# Designing a minibinder for biotin carboxyl carrier protein

Target, the biotin carboxyl carrier protein of bacterial acetyl-CoA carboxylase: MVGTFYRAPSPNVEPYVQEGDVVKEGQILCIIEAMKLMNEIESKAAGRIVKILVENGHGVEYGQPLFLIEPGR

Starting binder, 74 residues: GNDDDDGELGYYFLQFAPLPGPNGEVERLFEASKVFYENATAEQRRELLDAVESRDWERAREILLDFAERLEAQ

In silico complex, binder last:
């Protein structure tokens, strides 16, 4: 099953996170839209976003890496 | 362990696209990334980073899952 990756809840809103941001467990990182449902994706780790691996509006497969996070910061 | 104690690279944890329904694939990837984060050598971390920087997602997943499978077996 395939979804669409969005960095923000709508086109004119600031992205949830940027590279370099420190995030907490449970913090919303992005949305994946599948079957007309918007799923807010929460971080499973506290840490620093090192890299955002997917471009906004691009398709993703489930199990695809989305973020590279450096824990412990 | 060897002389690869490099704190500047830190440890990386990959956040994955969740799967709808109960197939366990994303959970295995999270567990594998946690195990990798806790146990991998600097060389193994470099290999994962190379795959990620090359956008070779299949290889990145293989590195994580293979590492976790080997650790579970012994």
């Amino acid at each position: 099953m395939v979804g669409t990756f969005y960095r923000a809840p709508s086109p004119n809103v600031e992205p949830y996170v940027q590279e370099g941001d420190v995030v907490k467990e449970g913090q919303i990182l992005c949305i994946i839209e599948a079957m007309k449902l918007m799923n807010e994706i929460e971080s499973k780790a506290a840490g620093r976003i090192v890299k955002i691996l997917v471009e906004n509006g691009h398709g993703v497969e489930y199990g695809q890496p989305l973020f590279l996070i450096e824990p412990g910061r | 362990g060897n002389d690869d104690d490099d704190g500047e690279l830190g440890y990386y944890f990959l956040q994955f696209a969740p799967l709808p329904g109960p197939n366990g694939e994303v959970e295995r990837l999270f567990e594998a990334s946690k195990v990798f984060y806790e146990n991998a050598t600097a060389e193994q971390r470099r290999e994962l980073l190379d795959a990620v920087e090359s956008r070779d997602w299949e290889r990145a997943r293989e590195i994580l899952l293979d590492f976790a499978e080997r650790l579970e077996a012994q």

The binder lays a short strand, residues 13 to 16, alongside target Leu66 to Ile69 and pairs with it through backbone hydrogen bonds. Neighbouring binder loops and helices reach target Lys44, Val50, Leu53 and the loop from Tyr62 to Pro65. All structures and outcomes here are computed at the binding interface, not measured. Each candidate is compared with the template, the best design so far.

## Phenylalanine in place of Tyr12

The predicted grip of this variant on the target neither tightens nor loosens. In the loop before the binder's strand, Tyr12 touches target Val50 and Leu68, while phenylalanine touches only Leu68. The hydroxyl seems dispensable in this setting, and the template stays.

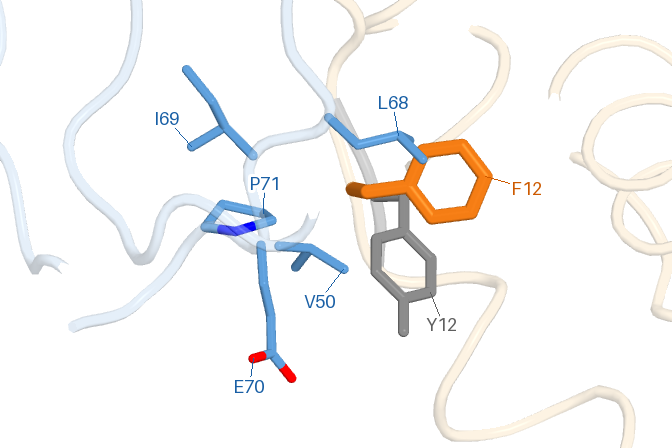
Phenylalanine in place of Tyr12 near target Val50 and Leu68 to Pro71, with the old side chain gray, the new one orange and target residues blue. Throughout, dashed lines are the polar contacts of just the one model drawn; the text counts only contacts that most of the models share.

## Tyrosine in place of Glu8, lysine in place of Tyr11

Once these changes are in the sequence, affinity is expected to be about the same. Binder position 8, in the first helix, has no steady contact either way, and loop position 11 only grazes the target around Glu70 and Pro71. Neither change is kept.

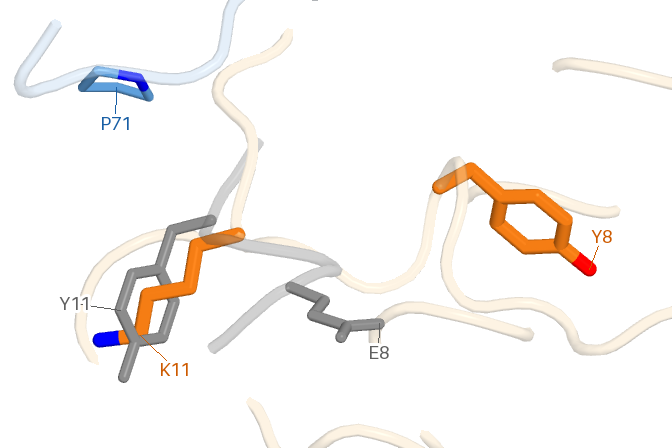
Lysine in place of Tyr11 and tyrosine in place of Glu8, with target Pro71.

## Phenylalanine in place of Tyr12, methionine in place of Phe13

This pair gives a better predicted binder and becomes the template. On the binder's strand, Met13 keeps the backbone bond to target Ile69 and the packing on Ala45 and Pro71. It gives up target Lys44, which binder Gln15 now packs against. Since Phe12 alone is neutral, the gain points to methionine, whose flexible chain may fit better than a rigid ring.

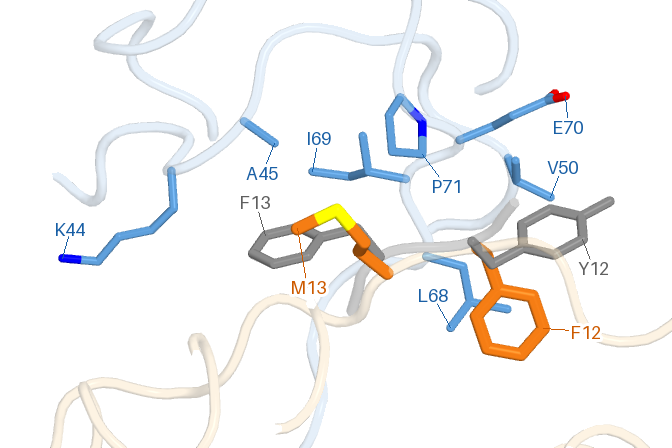
Methionine in place of Phe13 and phenylalanine in place of Tyr12, with target residues including Lys44, Ala45, Leu68 and Pro71.

## Leucine in place of Arg55

The modelled grip loosens. From a binder loop, Arg55 hydrogen-bonds to the backbone of target Leu53. Leucine's side chain cannot make that bond and finds no steady contact, which probably explains the loss. Arg55 stays.

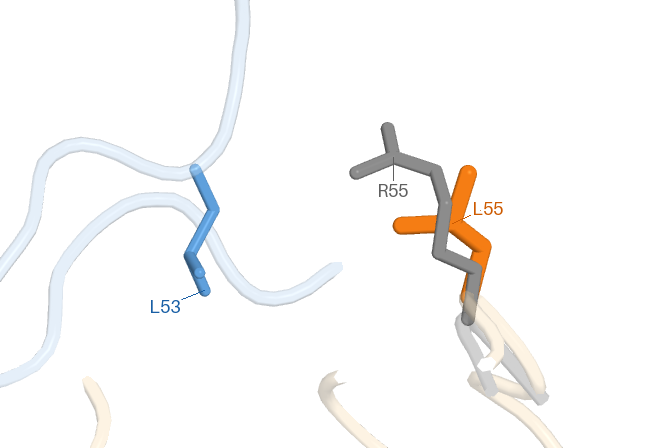
Leucine in place of Arg55, with target Leu53.

## Isoleucine in place of Leu14, valine in place of Ala17

With both in the sequence, predicted affinity is higher, and this becomes the template. Binder Ile14 covers target Pro65 and Leu68 as leucine does. Just past the strand, binder Ala17 packs only on target Leu66, whereas valine also reaches Ile32, Val60, Glu61, Tyr62 and Gln64 and bonds to the Gly63 backbone. Filling this partly hydrophobic hollow is a plausible cause, though neither change is tested alone.

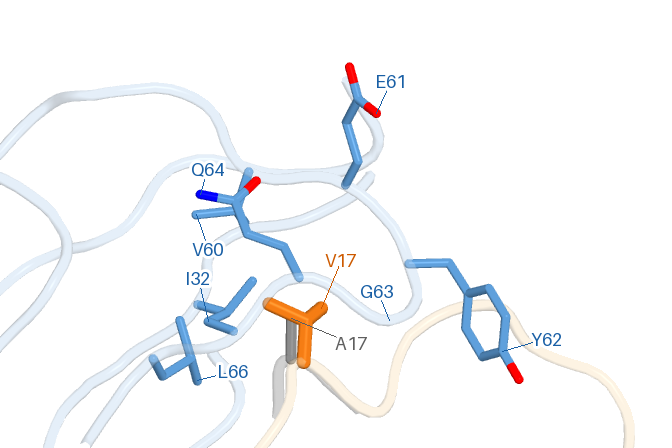
Valine in place of Ala17 among target Ile32, Val60 to Gln64 and Leu66.

## Histidine in place of Phe16, valine in place of Pro18

The prediction is a much worse binder, so the template stands. Binder His16 lies on target Gly63 to Pro65 as phenylalanine does, but is more polar. Val18 largely loses the proline's contact with target Ile41, and binder Val17 leaves target Ile32. Poorer hydrophobic cover or a floppier loop could be responsible.

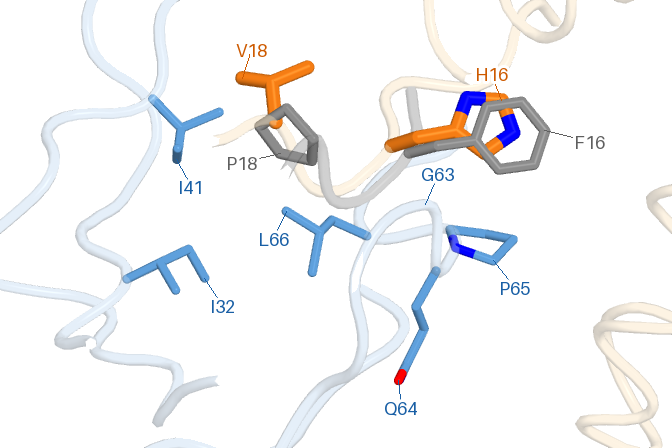
Histidine in place of Phe16 and valine in place of Pro18, with target Ile32, Ile41 and Gly63 to Leu66.

## Tyrosine in place of Phe12

The computed grip of this variant loosens sharply, and Phe12 stays. Tyrosine adds target Val50, Ile69 and Glu70 to the Leu68 contact, but binder Val52 leaves target Leu68 and binder Arg55 loses its hydrogen bond. These two rings are equivalent in the starting design, so the hydroxyl's cost apparently depends on the changes adopted since.

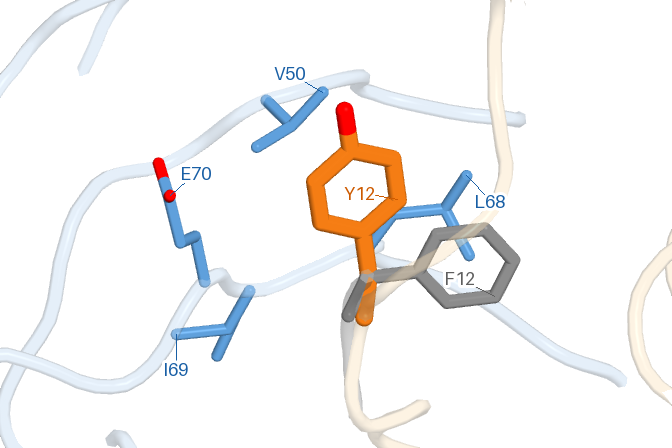
Tyrosine in place of Phe12, with target Val50 and Leu68 to Glu70.

## Leucine in place of Met13

Once leucine is in, affinity is expected to be lower, so Met13 stays. Both residues bond to the backbone of target Ile69 and pack on Pro71, leaving the drop unexplained by local contacts. An unbranched chain may simply fit best.

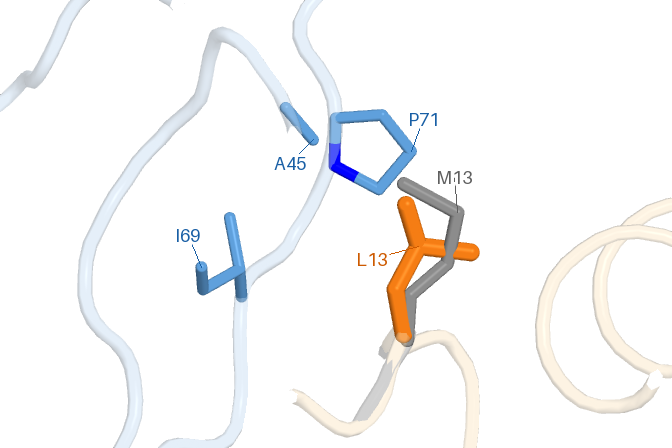
Leucine in place of Met13, with target Ala45, Ile69 and Pro71.

## Asparagine in place of Gln15, tyrosine in place of Phe30

This candidate is modelled as a far worse binder and is dropped. Binder Gln15 reaches from the strand to hydrogen-bond with the backbone of target Glu42 and Lys44. The shorter asparagine loses the Glu42 bond and the packing on Ser43 and Lys44. Binder helix position 30 rests on target Lys44 either way. Lost reach is a likely, but not isolated, cause.

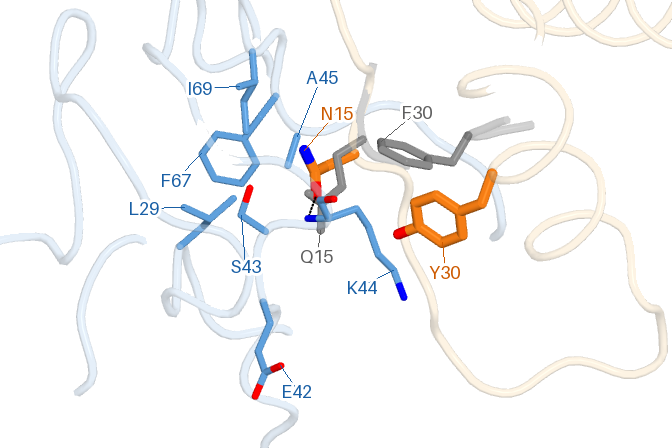
Asparagine in place of Gln15 and tyrosine in place of Phe30, with target residues including Glu42 to Ala45 and Phe67.

## Glutamate in place of Gln15, leucine in place of Pro20

The predicted grip loosens, and neither change is kept. Binder Glu15 gains hydrogen bonds to target Ser43 and Ala45 but loses Glu42, and puts a charge against hydrophobic Leu29, Phe67 and Ile69, which may be costly. Binder loop position 20 touches target Val2 before and after.

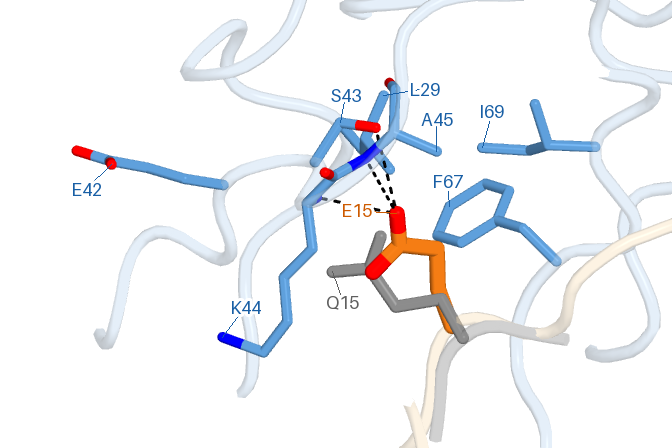
Glutamate in place of Gln15, with target Leu29, Glu42 to Ala45, Phe67 and Ile69.

## Arginine in place of Glu8, leucine in place of Val17

With these changes, computed affinity is essentially unchanged, and the template stays. Binder Arg8 forms a new salt bridge with target Glu70. Leu17 still occupies the hollow but loses target Tyr62 and the Gly63 backbone bond. The effects may cancel, or both may be small.

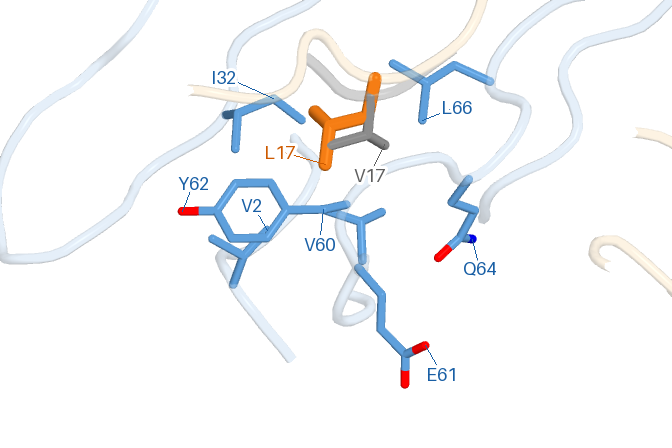
Leucine in place of Val17, with target residues including Ile32, Val60, Tyr62 and Leu66.

## Tyrosine in place of Gly7

The result is a better predicted binder, and the new template. Gly7, in the binder's first helix, makes no steady contact, while tyrosine packs on target Val50, Lys51 and Leu68. Binder Asp3 also gains a salt bridge with target Arg48, although it nears the like-charged Glu70. The ring probably anchors the helix on this largely hydrophobic patch.

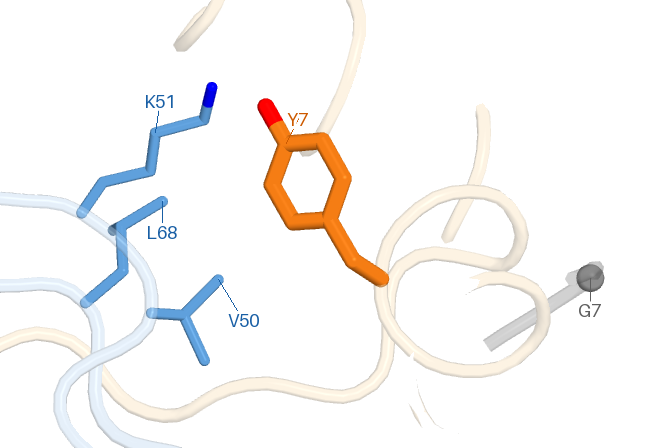
Tyrosine in place of Gly7, with target Val50, Lys51 and Leu68 and the old binder laid onto the new pose.

## Tyrosine in place of Phe12, phenylalanine in place of Trp57

This variant's modelled grip loosens greatly, so the template holds. Binder Tyr12 again spreads onto target Val50, Ile69 and Glu70, and the bridge from binder Asp3 to target Arg48 disappears. In the binder's last helix, the smaller Phe57 keeps target Gln64 and Pro65 but loses Leu53. Tyr12 alone is costly on an earlier template, so Phe57's share is uncertain.

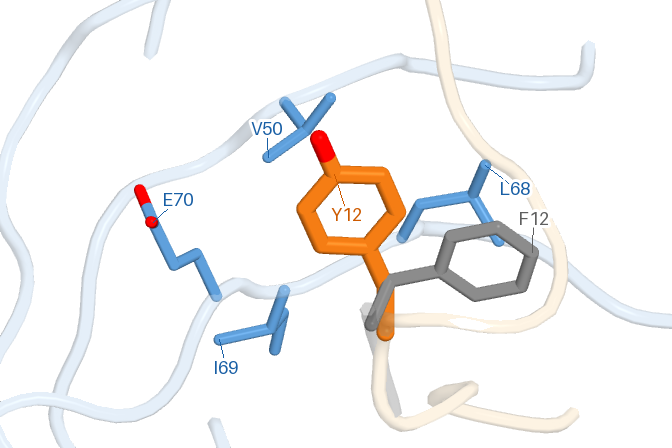
Tyrosine in place of Phe12, with target Val50, Leu68, Ile69 and Glu70.

## Glutamate in place of Gln15, alanine in place of Val52

Once both are in, affinity is predicted to be much lower, and they are discarded. Binder Glu15 forms a salt bridge with target Lys44, but again lacks the Glu42 bond and sits against hydrophobic residues. Ala52, in a binder helix, loses valine's contact with target Leu68. Either change could contribute.

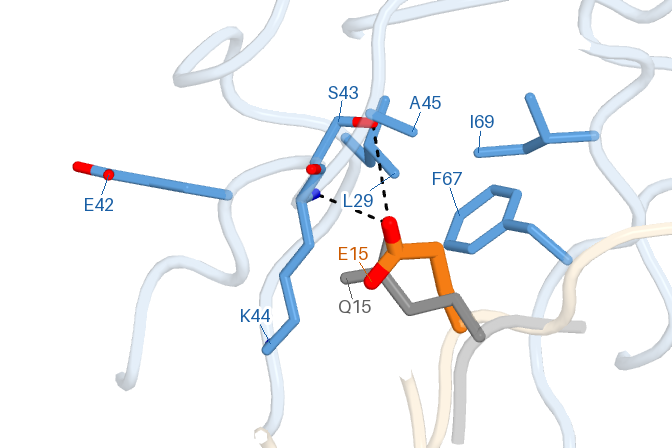
Glutamate in place of Gln15, with target residues including Glu42, Lys44 and Phe67.

## Valine in place of Phe12

The model gives a far worse binder, and Phe12 stays. Valine still touches target Leu68 and adds Ile69, so its contacts do not explain the drop. A small branched side chain may be unable to match the ring's cover.

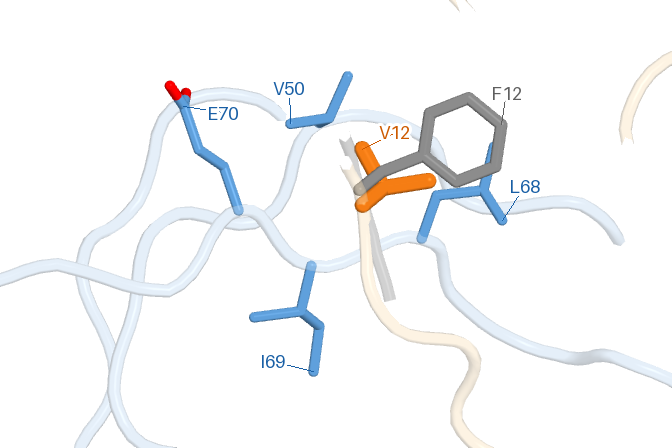
Valine in place of Phe12, with target Val50 and Leu68 to Glu70.

## Leucine in place of Ile14, asparagine in place of Gln15

The expected grip loosens markedly, and the template is retained. Binder Leu14 keeps target Pro65 and Leu68. Asn15 stays paired with the target strand but bonds to neither Glu42 nor Lys44, again suggesting it is too short, though the changes are not separated.

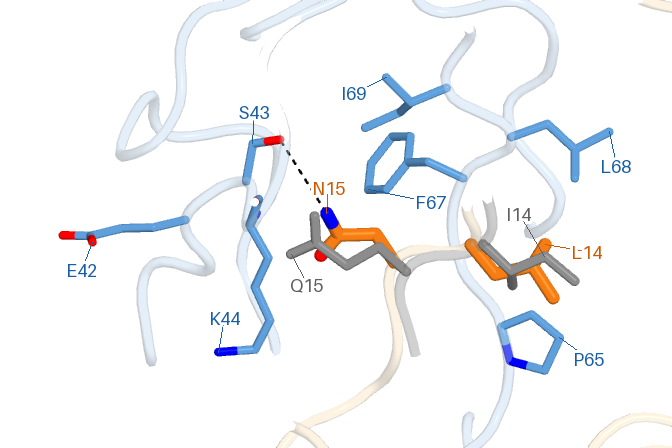
Asparagine in place of Gln15 and leucine in place of Ile14, with target Glu42 to Lys44, Pro65 and Phe67 to Ile69.

## The final design

The best design carries Tyr7, Phe12, Met13, Ile14 and Val17. It is predicted to bind far better than the start, with a confidently modelled interface.

Final sequence: GNDDDDYELGYFMIQFVPLPGPNGEVERLFEASKVFYENATAEQRRELLDAVESRDWERAREILLDFAERLEAQ

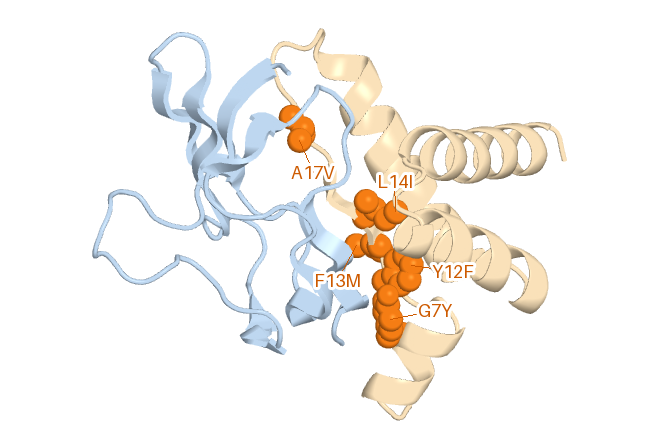
The final complex, with the target pale blue, the binder pale orange and side chains that differ from the start as orange spheres.

## What the target wants

The predictions favor a binder strand paired with target Leu66 to Ile69 and flanked by well-fitted nonpolar side chains. Around target Leu68, that means tyrosine at binder position 7 and phenylalanine at 12, alongside Ile14 and Val52. Position 13 does best with flexible methionine against target Pro71, and 17 suits valine, or perhaps leucine, in the hollow by target Ile32 and Val60.

The favored polar contacts reach the target's backbone: binder Gln15 to Glu42 and Lys44, and binder Arg55 to Leu53. Every candidate that shortens or charges Gln15 fares worse, though always with a second change. The same caveat applies to replacing binder Phe16, Pro18, Val52 or Trp57.

On the improved templates, the predictions argue against tyrosine or valine at binder position 12 and leucine at 13 or 55. Extra contacts or a new salt bridge do not by themselves mean tighter predicted binding.